# Designing a minibinder for a Streptomyces matrixin family metalloprotease

Target sequence: MLVTQPASANSFGPRFADNSAHSFFFDDDLSSGQRGGMDWARKNSLAPTDMTTSLDSRYNNKVDVWAYSTWNPTGDQREWYAWTTCVKMVSGSSSKCDQFTIVFNNKVPHSNYKSLSCHEIGHSVGLGHASGENRNYTSANRSCMRGGPDHNYYAKHDKNHINGRY

Starting binder: MTKKEQAIALHAELIALADELASLMGMTREELVEIFKTGNFNPDIPVSPMLHVMHKPPPKDDSTDEEYAEMISDLKVAIRMVKFLLENL

Backbone model:
């Protein structure tokens, strides 16, 4: 039986990066598939937008996303492929996030880390499942932002949303 | 060093680092862990992006080598995060 799992939990409501320069740190614990998927998605899924991306060799206060994995998910996360969380808010903001984590669940591996990474990165720039979830999924509306993602790119609507914000 | 011994040593290291971090933040480790468990990231609290990994249970005596390896992986992430926080308070 194919179980559809949310690929993300934005437990803090809509959160989005505070500017168009989106930097990443990939923890040493990522598998080669997870690391490759993250690197591919930041370069190829975000590239058609106004966002710029960079990869740091170590974590620092300017990194927007810390990507890592876990063998010990808790609660509802035990059934998710991955999740994106805002872990440090911009001071005085209820919506702008200074730093995110993207966490892969090693207990629930995914067959396509490009699409999964596209999905989780999308949450870090303000995309939610609702941006396409109330419509019939068609080839014209294909987006990595659907739950259980199987497509490696954002839809045109998603990219317009990102570009309107940044 | 066996995987069990490594997991125990890493857990002890994590606890010591978490105690140091909590002390620098003016709270107990238990108070810091509670903030992390609730996921309540407030700009008035200088809390790190590592909140969900700071709190690791002690290694169980009857774990398999594979289970210890999994614990070791998660403990190393948590230690890297706490060390970052200590360096950047």
């Amino acid at each position: 039986m194919l179980v559809t799992q949310p690929a993300s939990a934005n437990s803090f409501g809509p959160r989005f990066a505070d500017n168009s320069a989106h930097s990443f740190f990939f923890d040493d614990d990522l598998s080669s598939g997870q690391r490759g998927g993250m690197d591919w998605a930041r370069k190829n899924s975000l590239a058609p937008t106004d966002m710029t991306t960079s990869l740091d060799s170590r974590y620092n206060n300017k990194v927007d996303v810390w990507a890592y994995s876990t063998w010990n998910p808790t609660g509802d996360q035990r059934e998710w492929y991955a999740w994106t969380t805002c872990v440090k808010m911009v001071s005085g903001s209820s919506s702008k996030c200074d730093q995110f984590t993207i966490v892969f669940n090693n207990k629930v591996p995914h067959s396509n880390y490009k699409s999964l990474s596209c999905h989780e990165i999308g949450h870090s720039v303000g995309l939610g499942h609702a941006s396409g979830e109330n419509r019939n999924y068609t080839s014209a509306n294909r987006s990595c932002m659907r739950g259980g993602p199987d497509h490696n790119y954002y839809a045109k609507h998603d990219k317009n949303h990102i570009n309107g914000r940044y | 060093m066996t995987k069990k011994e490594q997991a125990i040593a890493l857990h002890a290291e994590l606890i010591a680092l978490a105690d140091e971090l909590a002390s620098l933040m003016g709270m107990t480790r238990e108070e810091l862990v509670e903030i992390f468990k609730t996921g309540n990231f407030n700009p008035d609290i200088p809390v790190s992006p590592m909140l969900h990994v700071m709190h690791k249970p002690p290694p169980k005596d009857d774990s398999t080598d594979e289970e210890y390896a999994e614990m070791i992986s998660d403990l190393k992430v948590a230690i890297r995060m706490v060390k970052f926080l200590l360096e950047n308070l």

Every structure and outcome here is computed, not measured, with each effect resting on a prediction of how well the two chains fit.

## Helix 4 and the binder's loops

Does the variant with V77→L and F84→L bind more tightly than the starting binder?

Result: No, predicted binding is far weaker, and no reliable pose emerges. On helix 4, V77 lies against the target's D27, D29 and Y68, and F84 against its Y59, N60 and W66. Leucine may crowd the first site or underfill the second.

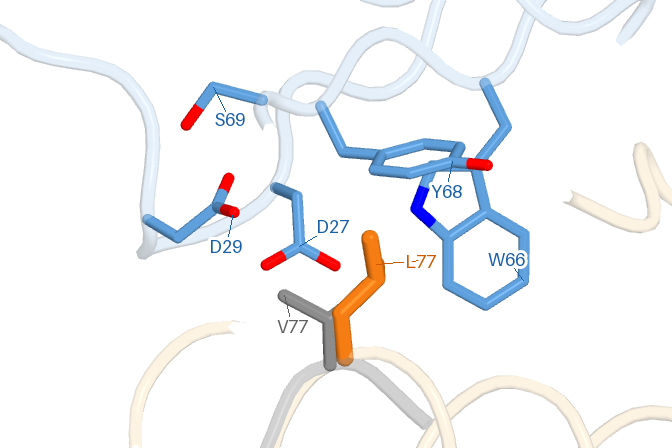
V77→L overlaid on the earlier pose, with the old side chain gray, the new one orange, and target residues including D27, D29 and Y68 blue. In every panel, a dashed line is a polar contact in that particular model; a bond that most other predictions lack is treated as absent in the text.

Would P43→D, E70→D, D74→G and F84→I help or hurt?

Result: Hurt badly, the prediction says, leaving the placement uncertain. Loop residue P43 only grazes the target, but on helix 4, E70 forms a salt bridge with target K107, and D74 hydrogen-bonds to target T70 and the backbone of W71 and N72. Shortening E70, stripping D74's side chain or losing F84's ring could each contribute.

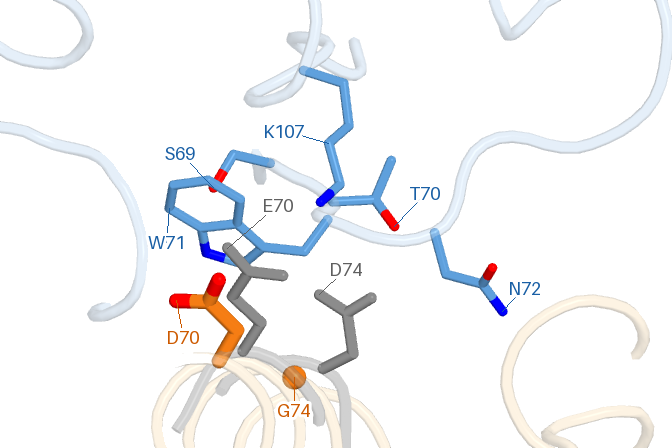
D74→G and E70→D overlaid on the earlier pose, near target T70, W71, N72 and K107.

What would you expect from V47→D, P49→N, E70→M and F84→T?

Result: Expect much weaker binding, with no dependable pose. Loop residue V47 has no stable contact, while P49 in helix 3 rests on target V87. Polar replacements at 49 and 84 plausibly weaken packing, and methionine cannot keep E70's salt bridge.

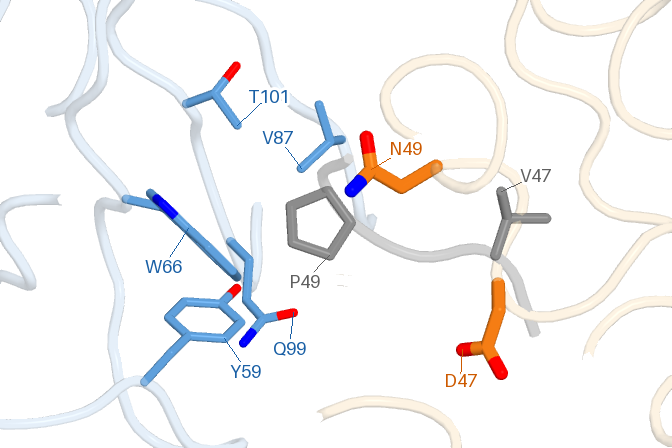
P49→N and V47→D overlaid on the earlier pose, near target W66, V87 and T101.

Are V47→Y, K56→T, S73→K and R80→Y bad news for binding?

Result: Yes, predicted binding suffers greatly, and the pose becomes uncertain. Loop residues V47 and K56 have no lasting contacts, and S73 in helix 4 only brushes the target. Losing the salt bridge from R80, also in helix 4, to target D27 is a plausible but unisolated cause.

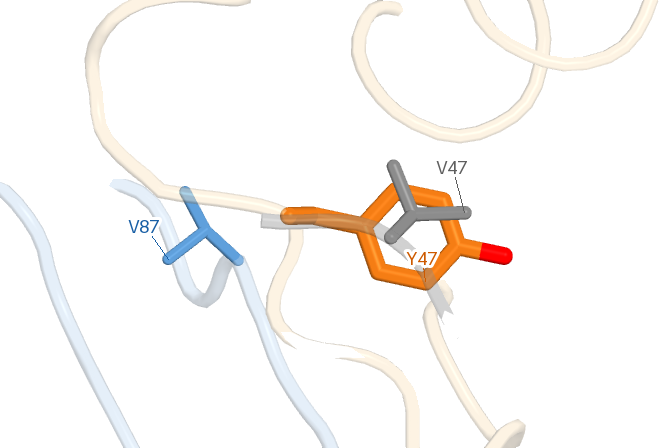
V47→Y near target V87.

## Around the target's Y59 and W66

Does the F84→Y variant bind more tightly than the parent sequence, still the starting binder?

Result: No, predicted binding is essentially unchanged. Tyrosine keeps the packing on target Y59 and W66 but loses N60, while binder D74 gains a hydrogen bond to target N72. The ring seems to serve as before, with no evident benefit from its hydroxyl. F84 stays.

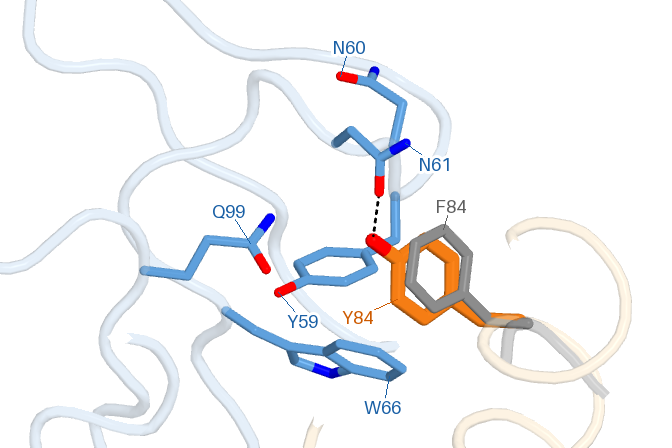
F84→Y beside target Y59, N60 and W66.

Would M50→R help or hurt?

Result: Neither, as modelled. In helix 3, methionine lies against target W66. Arginine instead hydrogen-bonds to target Y59 and lays its long chain on V87 and T101, apparently an even trade. M50 stays.

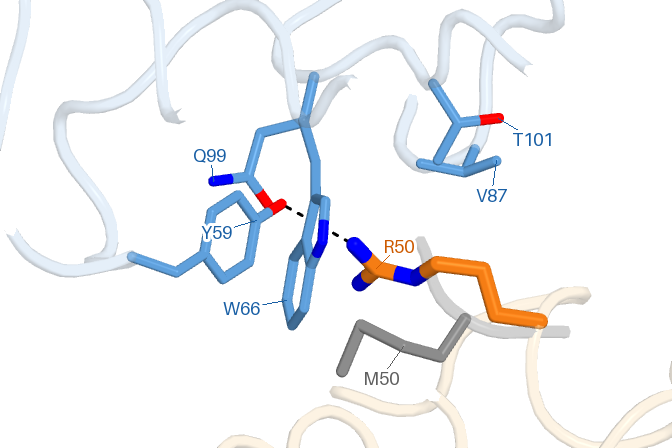
M50→R among target Y59, W66, V87 and T101.

## The binder's central loops and helices 3 and 4

What would you expect from P46→D and K56→I?

Result: Expect stronger binding. Neither loop residue has a regular contact beforehand, and I56 gains none. D46, however, nestles against target N10 and F12, hydrogen-bonds to the side chain and backbone of S11, and pairs backbone to backbone with V87. Unlike proline, aspartate offers both a backbone NH and a carboxylate, making it the likelier contributor, though it is not tested alone.

The pose shifts, and binder D44 now hydrogen-bonds to target S91 and the M89 backbone. E70's salt bridge is lost, as is packing by P49 on target V87 and D74 on target T70. Both mutations enter the parent sequence.

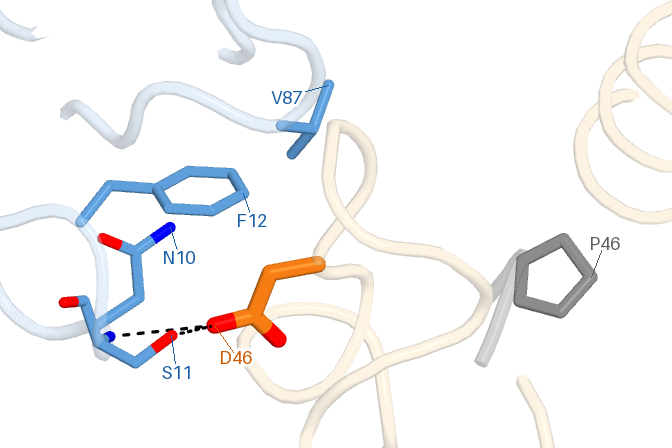
P46→D by target N10, S11, F12 and V87, with the old binder overlaid on the new pose.

Is F84→W bad news for binding?

Result: No, good news: predicted binding rises. In the shifted pose, phenylalanine packs only against target Y59. Tryptophan keeps that contact, reaches V87 and K88, and hydrogen-bonds to N61 and Q99. A broader ring with a polar NH seems to suit this partly polar site. W84 is carried forward.

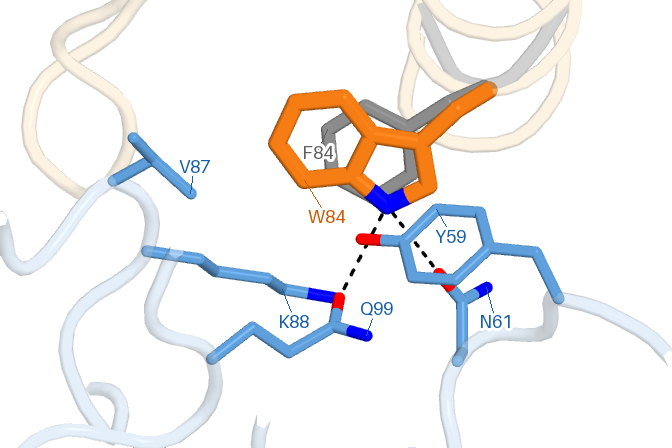
F84→W among target Y59, N61, V87, K88 and Q99.

Does the variant with D46→H, S48→N, V53→I and N88→D bind more tightly than the parent sequence?

Result: No, predicted binding is weaker. H46 merely brushes target K88, giving up aspartate's hydrogen bonds, and D88 in helix 4 loses asparagine's bonds to target N61 and K88. In helix 3, position 48 stays peripheral while I53 packs on target Y68. The pose shifts, restoring E70's salt bridge but detaching D44 from target M89 and S91. The lost hydrogen bonds probably outweigh the gains.

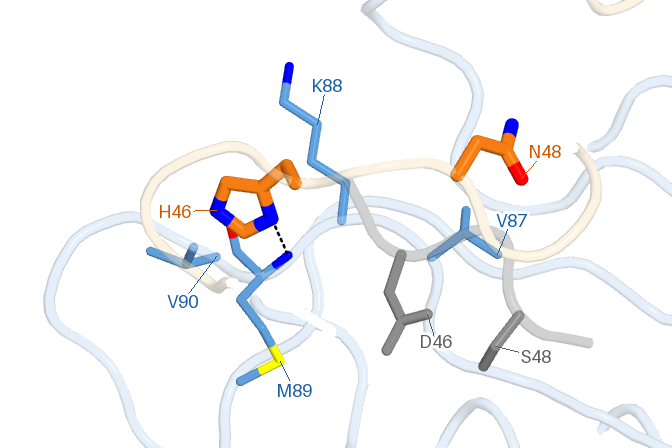
D46→H and S48→N near target V87, K88 and M89, with the old binder overlaid on the new pose.

Would V53→L and H55→N help or hurt?

Result: Hurt severely in the prediction, which finds no convincing pose. V53 only skims target Y68 and T70, and loop residue H55 has no persistent contact, so the contacts do not explain the drop.

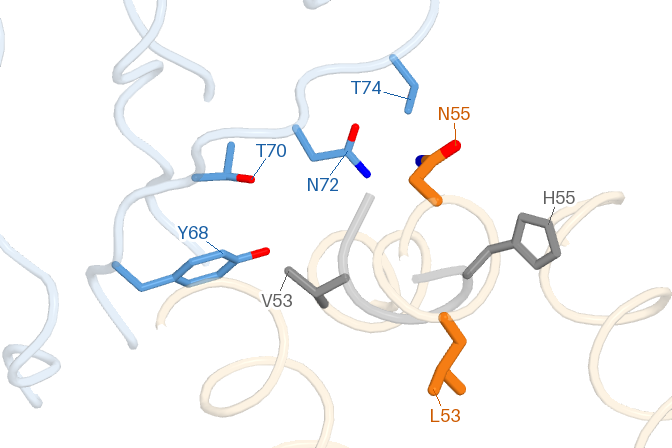
V53→L and H55→N overlaid on the earlier pose, near target Y68, T70, N72 and T74.

What would you expect from D74→L?

Result: Expect far weaker binding and an unresolved pose. Leucine removes a negative charge near target D29, but cannot make aspartate's hydrogen bonds to target T70 and the W71 and N72 backbone. Those bonds appear to matter more than the repulsion.

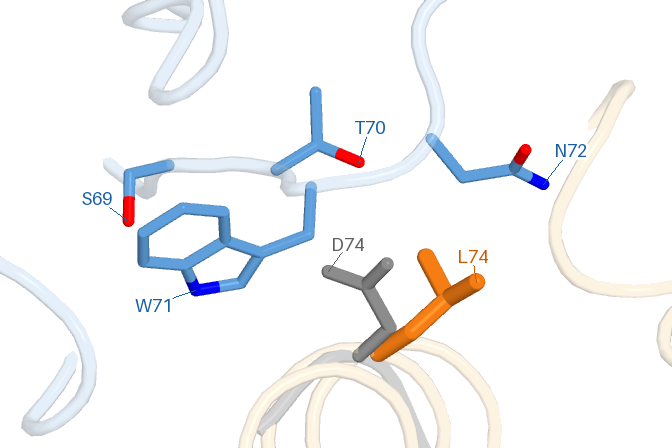
D74→L overlaid on the earlier pose, beside target T70, W71 and N72.

Are M50→F and H55→N bad news for binding?

Result: No, the prediction is neutral, and neither is kept. M50 by now packs against target W66, Y68, V87 and T101; phenylalanine retains only V87, and N55 makes no stable contact. Binder P49 and H52 lose their contacts with target Q77 and W83, respectively. These losses carry no evident cost, and H55→N is tolerated here.

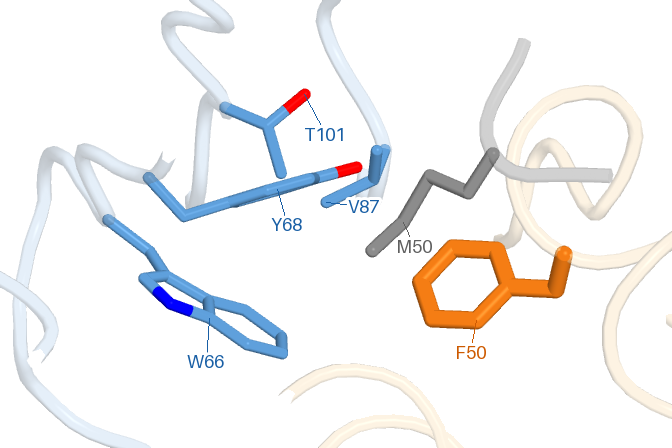
M50→F near target W66, Y68, V87 and T101.

Does the variant with I8→E, N40→K, M50→F and V53→L bind more tightly than the parent sequence?

Result: Yes, it is predicted to bind more tightly, and all four are kept. This time F50 preserves methionine's packing on target W66, Y68, V87 and T101. E8 in helix 1 has no regular contact, loop residue K40 grazes target S11 and F12, and L53 grazes Y68. Binder P49 exchanges target Q77 for V87, and H52 exchanges W83 for T74. Helix 3 may sit better, but no single mutation earns the credit. Given the earlier results, F50 and L53 seem to depend on their context.

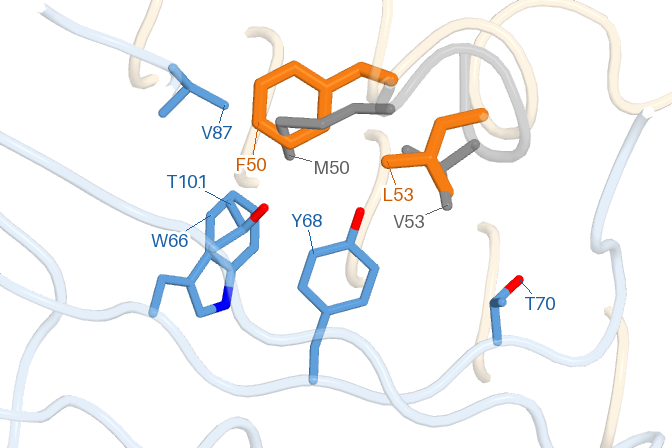
M50→F and V53→L near target W66, Y68, V87 and T101.

## Near the target's D27 and D29

Would D74→K help or hurt?

Result: Hurt greatly, as computed, with no trustworthy pose. A positive charge might seem to suit target D29, but lysine cannot replace aspartate as a hydrogen-bond acceptor at target T70, W71 and N72. As with leucine and glycine, losing the short carboxylate is a likely cause.

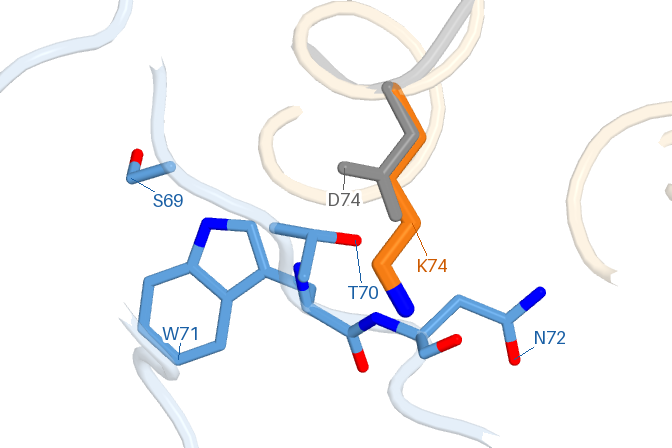
D74→K overlaid on the earlier pose, beside target T70, W71 and N72.

What would you expect from R80→N?

Result: Expect much weaker binding, without a settled pose. Arginine lies against target F25, Y59 and W66 while forming its salt bridge with D27. Short, neutral asparagine probably supplies neither the reach nor the charge.

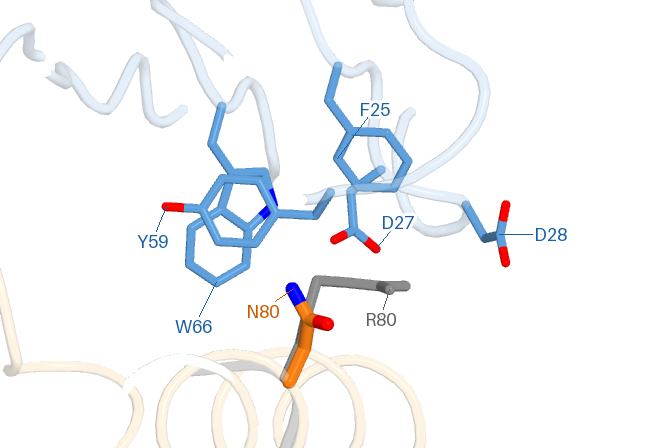
R80→N overlaid on the earlier pose, near target F25, D27, Y59 and W66.

## What this target wants

The best design carries I8→E, N40→K, P46→D, M50→F, V53→L, K56→I and F84→W. Its interface is confidently modelled, and its predicted binding far exceeds the starting binder's.

Final binder: MTKKEQAEALHAELIALADELASLMGMTREELVEIFKTGKFNPDIDVSPFLHLMHIPPPKDDSTDEEYAEMISDLKVAIRMVKWLLENL

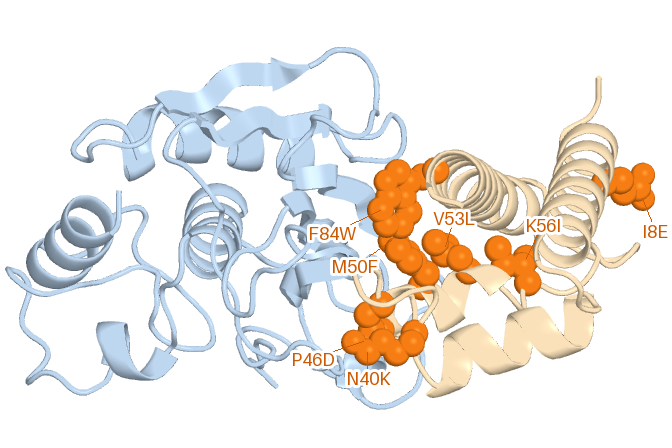
The final complex, with the target pale blue, the binder pale orange and side chains that differ from the start as orange spheres.

On helix 4, the predictions favor a short hydrogen-bond acceptor, D74, against target T70, W71 and N72, and a long cation, R80, reaching target D27. They favor a large aromatic at 84, with tryptophan adding hydrogen bonds to target N61 and Q99.

With less direct evidence, they favor polar D44 and D46 in the loop that meets target S11, V87, M89 and S91, and N88 beside target N61 and K88. V77 and F50 supply packing on target W66 and Y68, although position 50 tolerates varied side chains.

The predictions warn against replacing D74, even to relieve its charge conflict, and against shortening or neutralizing R80. Nonaromatic residues at 84 also look risky, though they appear only alongside other mutations.